Target sequence: MDQAKTTGNTEINNIQPEVVKKSLARQAIDEVAKVKKEKINQMLDATEEEKEAAKQKVDEEVIKAKNNINQATTNDGVNNAKTTGKNTIENIQPEVVKNQKQDKR

Starting binder sequence: SNKEKMEEIIRKFKEIIDKDPDPAAKKSLKDDLDIIKADKDNMSFEQFVEYMIELADIAKAKNDGNKEMEKKFKDLAKELEKLLKEIESQ

The two are predicted to dock like this:
């Protein structure tokens, strides 16, 4: 019991600059995802189903970006993973299908 | 000294964070600041300043739509960017 707590506390108290950089990078990804979801919600040409599908893809890309950040072994690698993840998320758009002709069927 | 400068930067951040009216943003930013504080002795001063700039940018994003808080974090980020430029010129 005490050894497990000491190990956990040692890990927390022994934070390395790499861990700090990754924590901030992951949080930056979360903020980009939040803003992107707000933009998706405001799209007039997408159905709620199309908006939800796009937001799910945002969530999937957040997971991928965070995994890439976590796996990076250099500060440049973290920065690259963060930038790649931000760009991927910002480029997500709902796949809008024009079903207006089919609505009367 | 650099240690004294680190402590001054931390105090400035804490003062602004404590005024954040959004309790979720306030808690998240306090947690981030505490993580950086806990590890500051393992960082170069340049790394510390870079991380504090990134935290300021995150704080600005968390306060999107609150012009007063955005301005406070934007101004602090500008101060830190000037300091980083001075460090890099040495």
């Amino acid at each position: 019991m005490d050894q497990a707590k000491t190990t956990g506390n040692t890990e927390i108290n022994n934070i390395q600059p790499e861990v700090v950089k990754k924590s901030l990078a992951r949080q930056a990804i979360d903020e980009v995802a939040k803003v992107k979801k707000e933009k998706i919600n405001q799209m007039l040409d997408a159905t709620e189903e199309e908006k939800e599908a796009a937001k799910q893809k945002v969530d999937e890309e957040v997971i991928k970006a965070k995994n890439n950040i976590n796996q990076a072994t250099t500060n440049d690698g973290v920065n690259n993973a963060k930038t790649t993840g931000k760009n991927t998320i910002e480029n997500i758009q709902p796949e809008v299908v024009k079903n207006q002709k089919q609505d009367k069927r | 000294s650099n240690k004294e400068k680190m402590e001054e930067i931390i105090r400035k951040f804490k003062e602004i964070i404590d005024k954040d009216p959004d309790p979720a943003a306030k808690k998240s930013l306090k947690d981030d600041l505490d993580i950086i504080k806990a590890d500051k002795d393992n960082m170069s001063f340049e790394q510390f300043v870079e991380y504090m700039i990134e935290l300021a940018d995150i704080a600005k994003a968390k306060n999107d739509g609150n012009k007063e808080m955005e301005k406070k974090f934007k101004d602090l980020a500008k101060e830190l960017e000037k300091l980083l430029k001075e460090i890099e010129s040495q």

The target is a DUF1542 domain-containing protein from Staphylococcus, possibly a single domain of it, and the binder is a 90-residue minibinder. The site is mostly helical, running from target N13 to K39, with N75, D76, N79 and K82 alongside. The binder's second helix initially meets target I15, Q16, P17, V20 and Q27, while its third lies along a stretch from P17 to E31. Every structure and binding effect described here is computed, not measured.

Edits always refer to the binder. Each mutant is built on the best design so far, called the working design, and compared with it.

The first mutant combines I35->M, Y51->D and D64->F. Binder I35 grazes target V20, and D64, in a loop, has no steady partner. Y51 lies against target P17, V20, K21 and L24 and hydrogen-bonds to the P17 backbone. The modelled interaction gets much stronger, and all three edits enter the working design. M35 spreads over target V20, S23 and L24, D51 keeps only L24, and F64 brushes E38. Binder E54 also gains a salt bridge to target K86. Flexible methionine may cover the nonpolar patch better, though the credit cannot be divided.

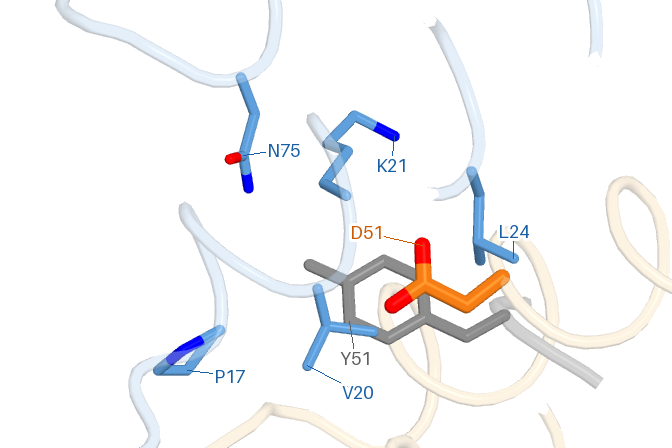
Y51->D near target P17, V20, K21 and L24, with the old side chain gray, the new one orange and target residues blue. The close-ups each come from a single predicted structure, whose polar contacts are dashed; a bond that most other predictions lack is treated as absent in the text.

I36->V and Q47->I alter a residue resting on target L24 and one hydrogen-bonded to target N75. The pair is predicted to be neutral and is not kept. V36 only skims target V20 and L24, and I47 skims K21 and N75. Binder M43 gains target V20, while D39 loses Q16 and P17. The hydrogen bond to N75 appears dispensable.

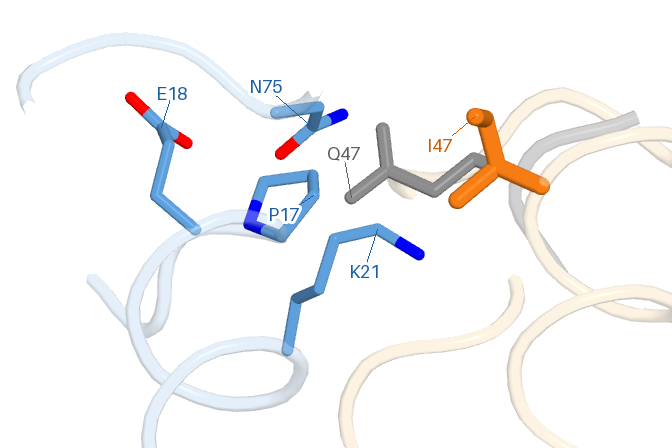
Q47->I beside target P17, E18, K21 and N75.

Next come Q47->S, E54->D and I58->W. Besides the bond from Q47 to target N75, these involve E54, which touches target L24 and pairs with K82 and K86, and I58, which sits on target L24, Q27 and A28. The mutant ranks far worse. No reliable binding pose emerges, so new contacts cannot be read. Tryptophan may be too bulky for its seat, and aspartate may lack the reach of glutamate.

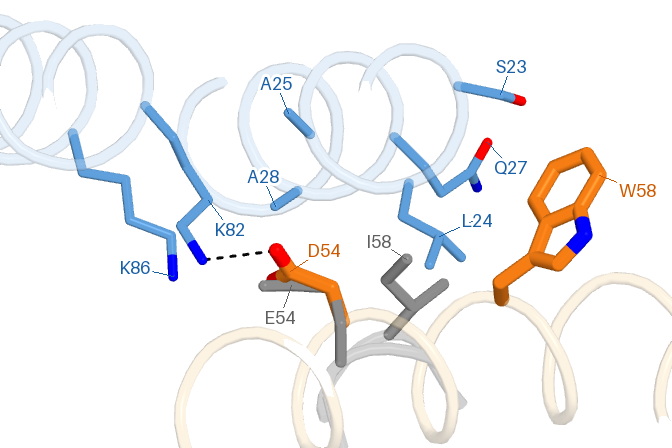
E54->D and I58->W with target L24, Q27, A28, K82 and K86.

D32->A and I36->M change two residues that lean on target L24, with D32 also hydrogen-bonding to target Q27. Together they are expected to hurt. A32 has only a glancing contact with Q27, and M36 with target V20 and L24. Looser cover of L24 and the missing hydrogen bond could both contribute.

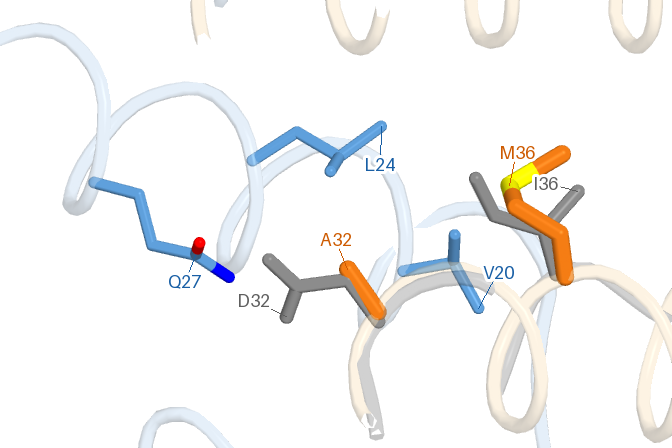
D32->A and I36->M near target V20, L24 and Q27.

Another mutant carries E50->Q, I58->D and A61->F. Binder E50 lightly touches target K21, I58 covers target L24, Q27 and A28, and A61 rests against target E31. Its prediction scores far below the working design, and the binder finds no dependable placement. Burying a carboxylate against leucine and alanine is a plausible cause, since the charge would shed water with little compensation, but the other edits may share the blame.

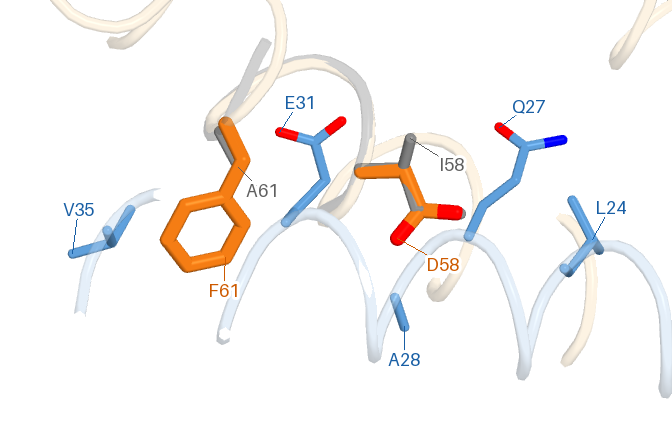
I58->D and A61->F laid onto the earlier pose, near target L24, Q27, A28, E31 and V35.

Q47->E, L55->V and I58->F affect, respectively, the hydrogen bond to target N75, a faint contact with target L24, and the seat on target L24, Q27 and A28. The modelled interaction gets weaker. F58 keeps the same partners, while E47 and V55 just brush N75 and L24. Binder S28 gains a hydrogen bond to target Q27, but D39 loses target Q16 and P17, and N42 also leaves P17. The larger ring may shift the binder enough to loosen that end of the interface.

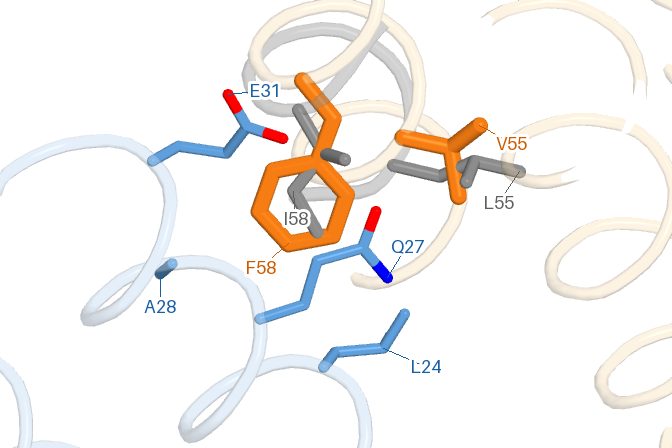
L55->V and I58->F with target L24, Q27, A28 and E31.

With A38->M, E54->H and A61->K, the residues replaced are an alanine grazing target I15, the glutamate paired with target K82 and K86, and the alanine against target E31. The combination is predicted to be strongly deleterious. The model settles on no convincing complex. Histidine may fit poorly between target L24 and the lysines, and any attraction of K61 to E31 is evidently not enough to rescue the mutant.

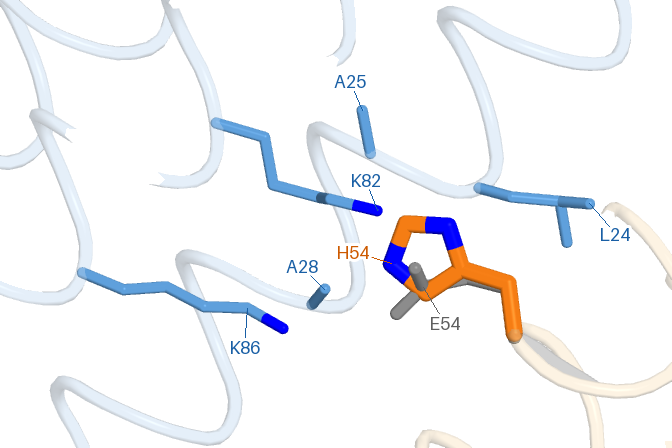
E54->H laid onto the earlier pose, beside target L24, A25, A28, K82 and K86.

The following mutant has D39->F, I58->L and A61->V. Binder D39 lies over target I15, Q16, P17 and V20, I58 over target L24, Q27 and A28, and A61 against target E31. It ranks level with the working design, which stays. F39 moves onto target V19 and V20, while L58 and V61 keep their predecessors' partners. Binder D51 trades target L24 for V20, I36 loses L24, and N42 loses P17. Leucine seems an acceptable substitute at 58, probably because it matches isoleucine in size and character.

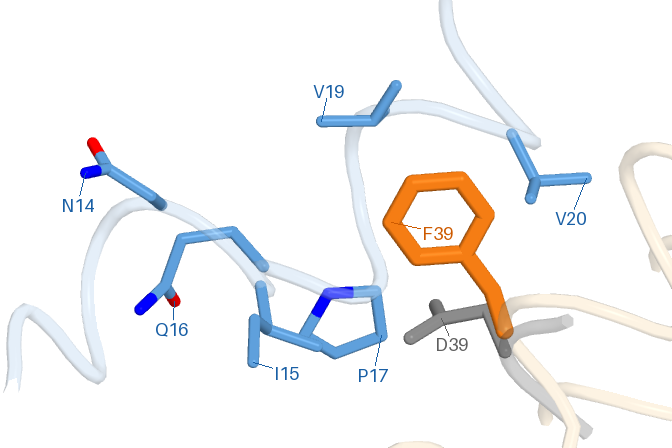
D39->F beside target I15, Q16, P17, V19 and V20.

D39->N and A61->L revisit two of those positions, the aspartate spanning target I15 to V20 and the alanine on target E31. In the prediction this mutant scores far above the working design and replaces it. N39 retains target I15 and V20, and L61 reaches beyond E31 to target V32 and V35. Leucine probably buries nonpolar surface that alanine and valine cannot reach. Removing a charge next to I15 and V20 may help as well.

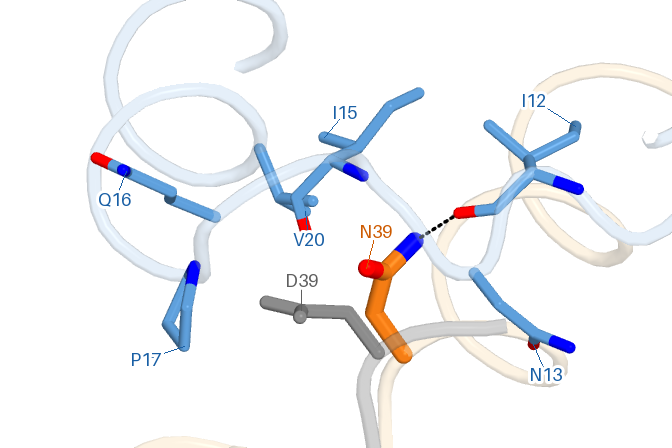
D39->N with target I15, Q16, P17 and V20.

E54->Y and L61->K replace the glutamate on target L24, K82 and K86 and the leucine on target E31, V32 and V35. They are expected to hurt badly. The binder adopts a different pose, in which Y54 meets target V62 and I63 and hydrogen-bonds to D59. K61 pairs with target D59 but lies near the like charge of target K37. These contacts more likely reflect a poor fit at the original site, where lysine would face the two valines, than a useful alternative.

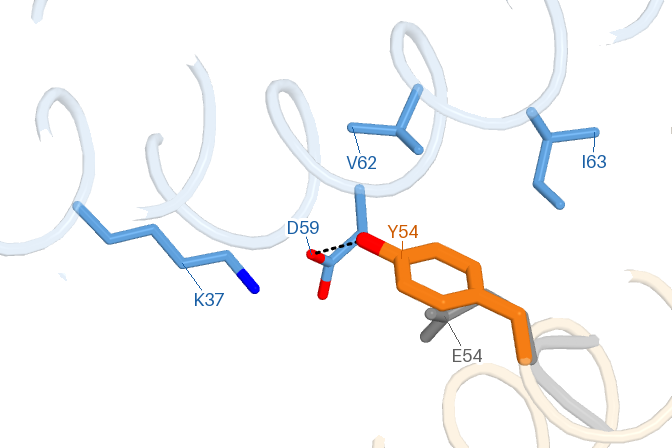
E54->Y near target K37, D59, V62 and I63, with the old binder laid onto the new pose.

The set E50->Q, E54->D and I58->Q involves E50, now salt-bridged to target K21, along with E54 on target L24, K82 and K86 and I58 on target L24, Q27 and A28. The modelled interaction gets much weaker. No pose can be trusted. Neutralizing 50, shortening 54 and making 58 polar could each be costly, and their effects cannot be separated.

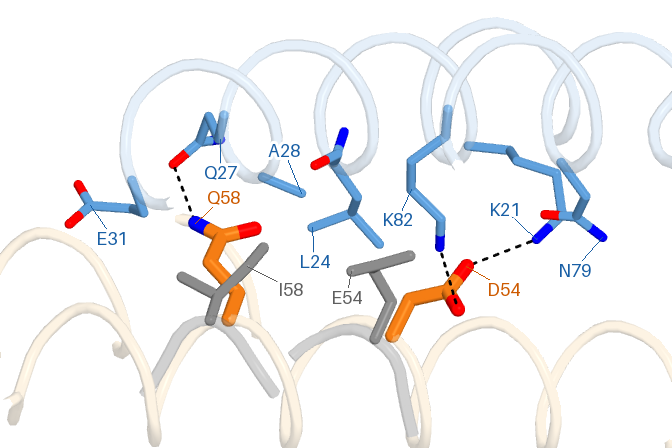
E54->D and I58->Q among target K21, L24, Q27, A28 and K82.

N39->S, N42->K and E54->I change the residues touching target I15 and V20, target P17, and target L24, K82 and K86, respectively. This set is predicted to be beneficial, and all three edits are carried forward. S39 keeps I15 and K42 keeps P17. I54 lies against L24 and K82 without the salt bridges, while binder D51 gains one to target K21. The charge at 54 is therefore not essential. A branched aliphatic group may suit the leucine and the lysine's hydrocarbon stem, which would also fit the setbacks with aspartate, histidine and tyrosine.

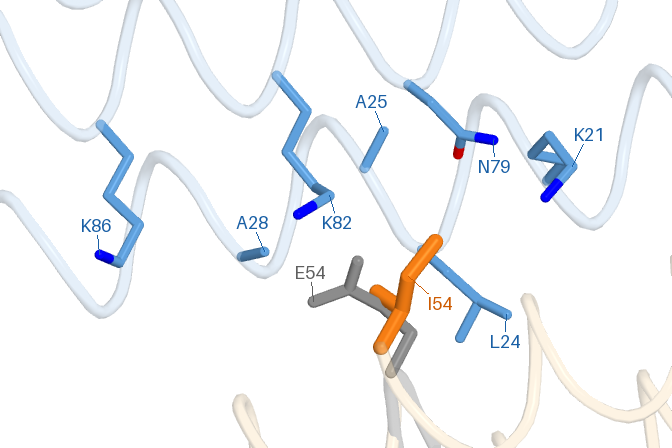
E54->I with target K21, L24, A28, K82 and K86.

Then come D32->L, S39->A and F64->Y. Binder D32 touches target L24 and hydrogen-bonds to Q27, S39 touches target I15, and F64 by now rests on target V35, E38 and K39. The modelled interaction is essentially unchanged, and the edits are dropped. A39 and Y64 preserve the old contacts. L32 keeps L24, but the hydrogen bonds from binder positions 32 and 28 to Q27 both disappear. Nonpolar contact may offset that loss.

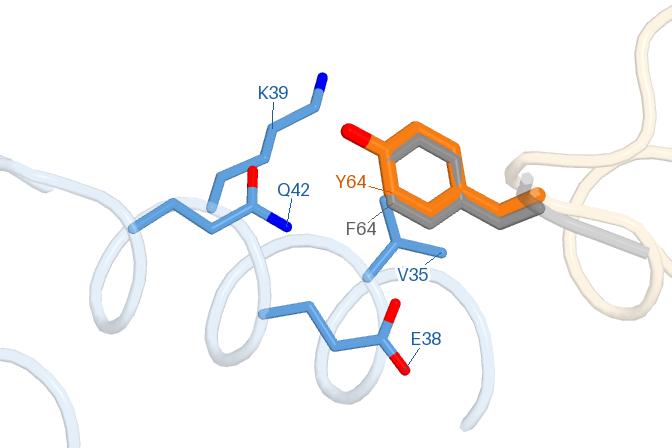
F64->Y beside target V35, E38, K39 and Q42.

M6->K, Q47->E and D51->N alter a residue with no lasting target contact, one skimming target P17, K21 and N75, and one that touches target L24 and pairs with K21. The mutant ranks neither better nor worse and is set aside. K6 stays clear of the target, E47 hydrogen-bonds to target N75, and N51 keeps only L24. Binder S39 gains a hydrogen bond to the backbone of target I15. These new bonds may compensate for the lost salt bridge.

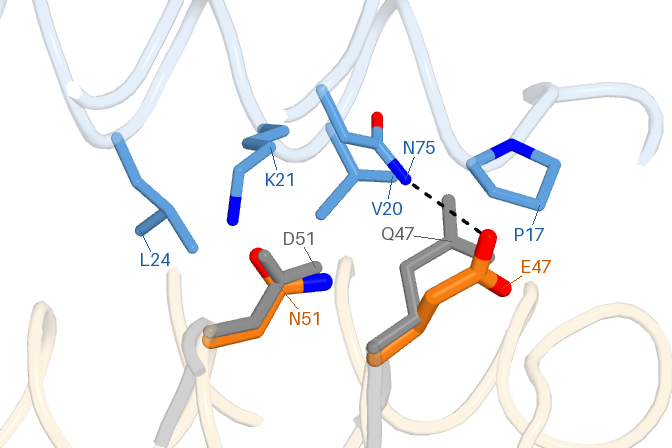
Q47->E and D51->N near target P17, K21, L24 and N75.

D32->F and E50->L remove two carboxylates. D32 contacts target L24 and Q27, while E50 pairs with target K21 and hydrogen-bonds to N79, despite lying close to the like-charged D76. The result ranks worse. The binder moves to another pose, with F32 on target I63 and L50 on target N70. Leucine cannot reproduce the polar contacts at 50, which may help hold the original orientation.

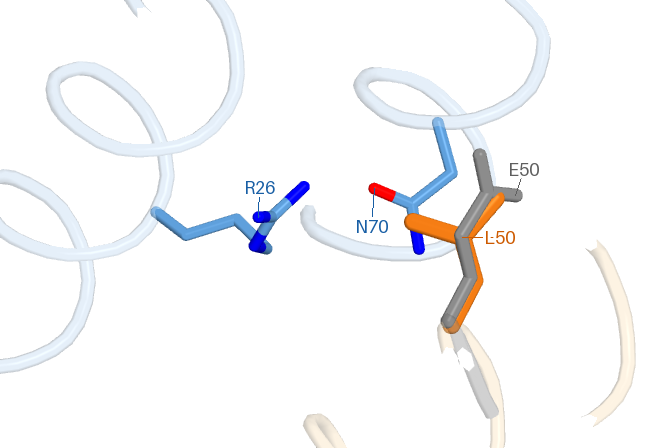
E50->L near target R26 and N70, with the old binder laid onto the new pose.

D32->Y and M43->Q replace the aspartate on target L24 and Q27 and a loop methionine on target P17 and V20. Their predicted effect is neutral, so the working design stands. Y32 contacts target S23, L24 and Q27 and keeps a hydrogen bond to Q27, while Q43 retains only P17. Binder L55 gains L24, but M35 loses S23 and L24, and S28 loses its bond to Q27. Tyrosine seems to take over surface that M35 covered, for no net gain.

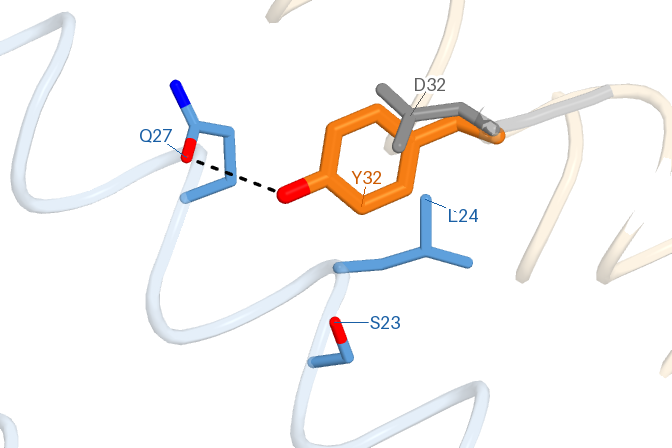
D32->Y with target S23, L24 and Q27.

S28->Y, D32->H and E50->V change both residues hydrogen-bonded to target Q27, as well as the glutamate bonded to target K21 and N79. The modelled complex scores far below the working design. Y28 lies on Q27 and H32 on target L24, neither with a hydrogen bond, and V50 hardly reaches K21 and N79. Binder M35 loses target S23 and L24, and M43 loses target V20. Giving up polar anchors and nonpolar cover together probably explains the drop.

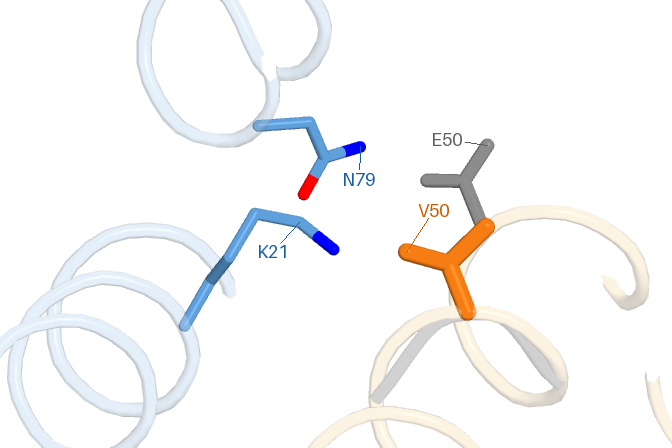
E50->V beside target K21 and N79.

The best design overall is the working design, which differs from the start by I35->M, D39->S, N42->K, Y51->D, E54->I, A61->L and D64->F. It ranks far better than the start, and its interface is predicted with confidence.

Final binder sequence: SNKEKMEEIIRKFKEIIDKDPDPAAKKSLKDDLDMIKASKDKMSFEQFVEDMIILADIAKLKNFGNKEMEKKFKDLAKELEKLLKEIESQ

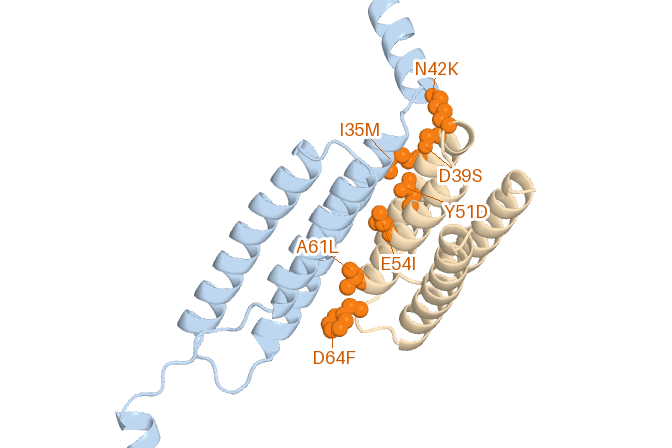
The final complex, with the target pale blue, the binder pale orange and side chains that differ from the start as orange spheres.

The predictions favor a strip of medium-sized nonpolar side chains along the target's helical face. Target L24 is the hub, covered by binder M35, I36, I54 and I58, with leucine also tolerated at 58. Leucine at binder 61 extends the strip to target V32 and V35, and phenylalanine or tyrosine at 64 covers target V35, E38 and K39. At the other end, a small uncharged residue at binder 39 suits target I15, while K42 and M43 rest on target P17.

Around this strip, the predictions favor keeping glutamate at binder 50 for target K21 and N79, as every mutant that replaces it ranks worse. Binder K62 pairs with target E31, though it is never varied. The bonds from binder S28 and D32 to target Q27, and from D51 to target K21, appear more negotiable. The choices to avoid are aromatic or polar residues at binder 58, aspartate or rings at 54, and lysine or phenylalanine at 61. Each of these is tested only alongside other edits, so the evidence is firmer for the overall pattern than for any single substitution.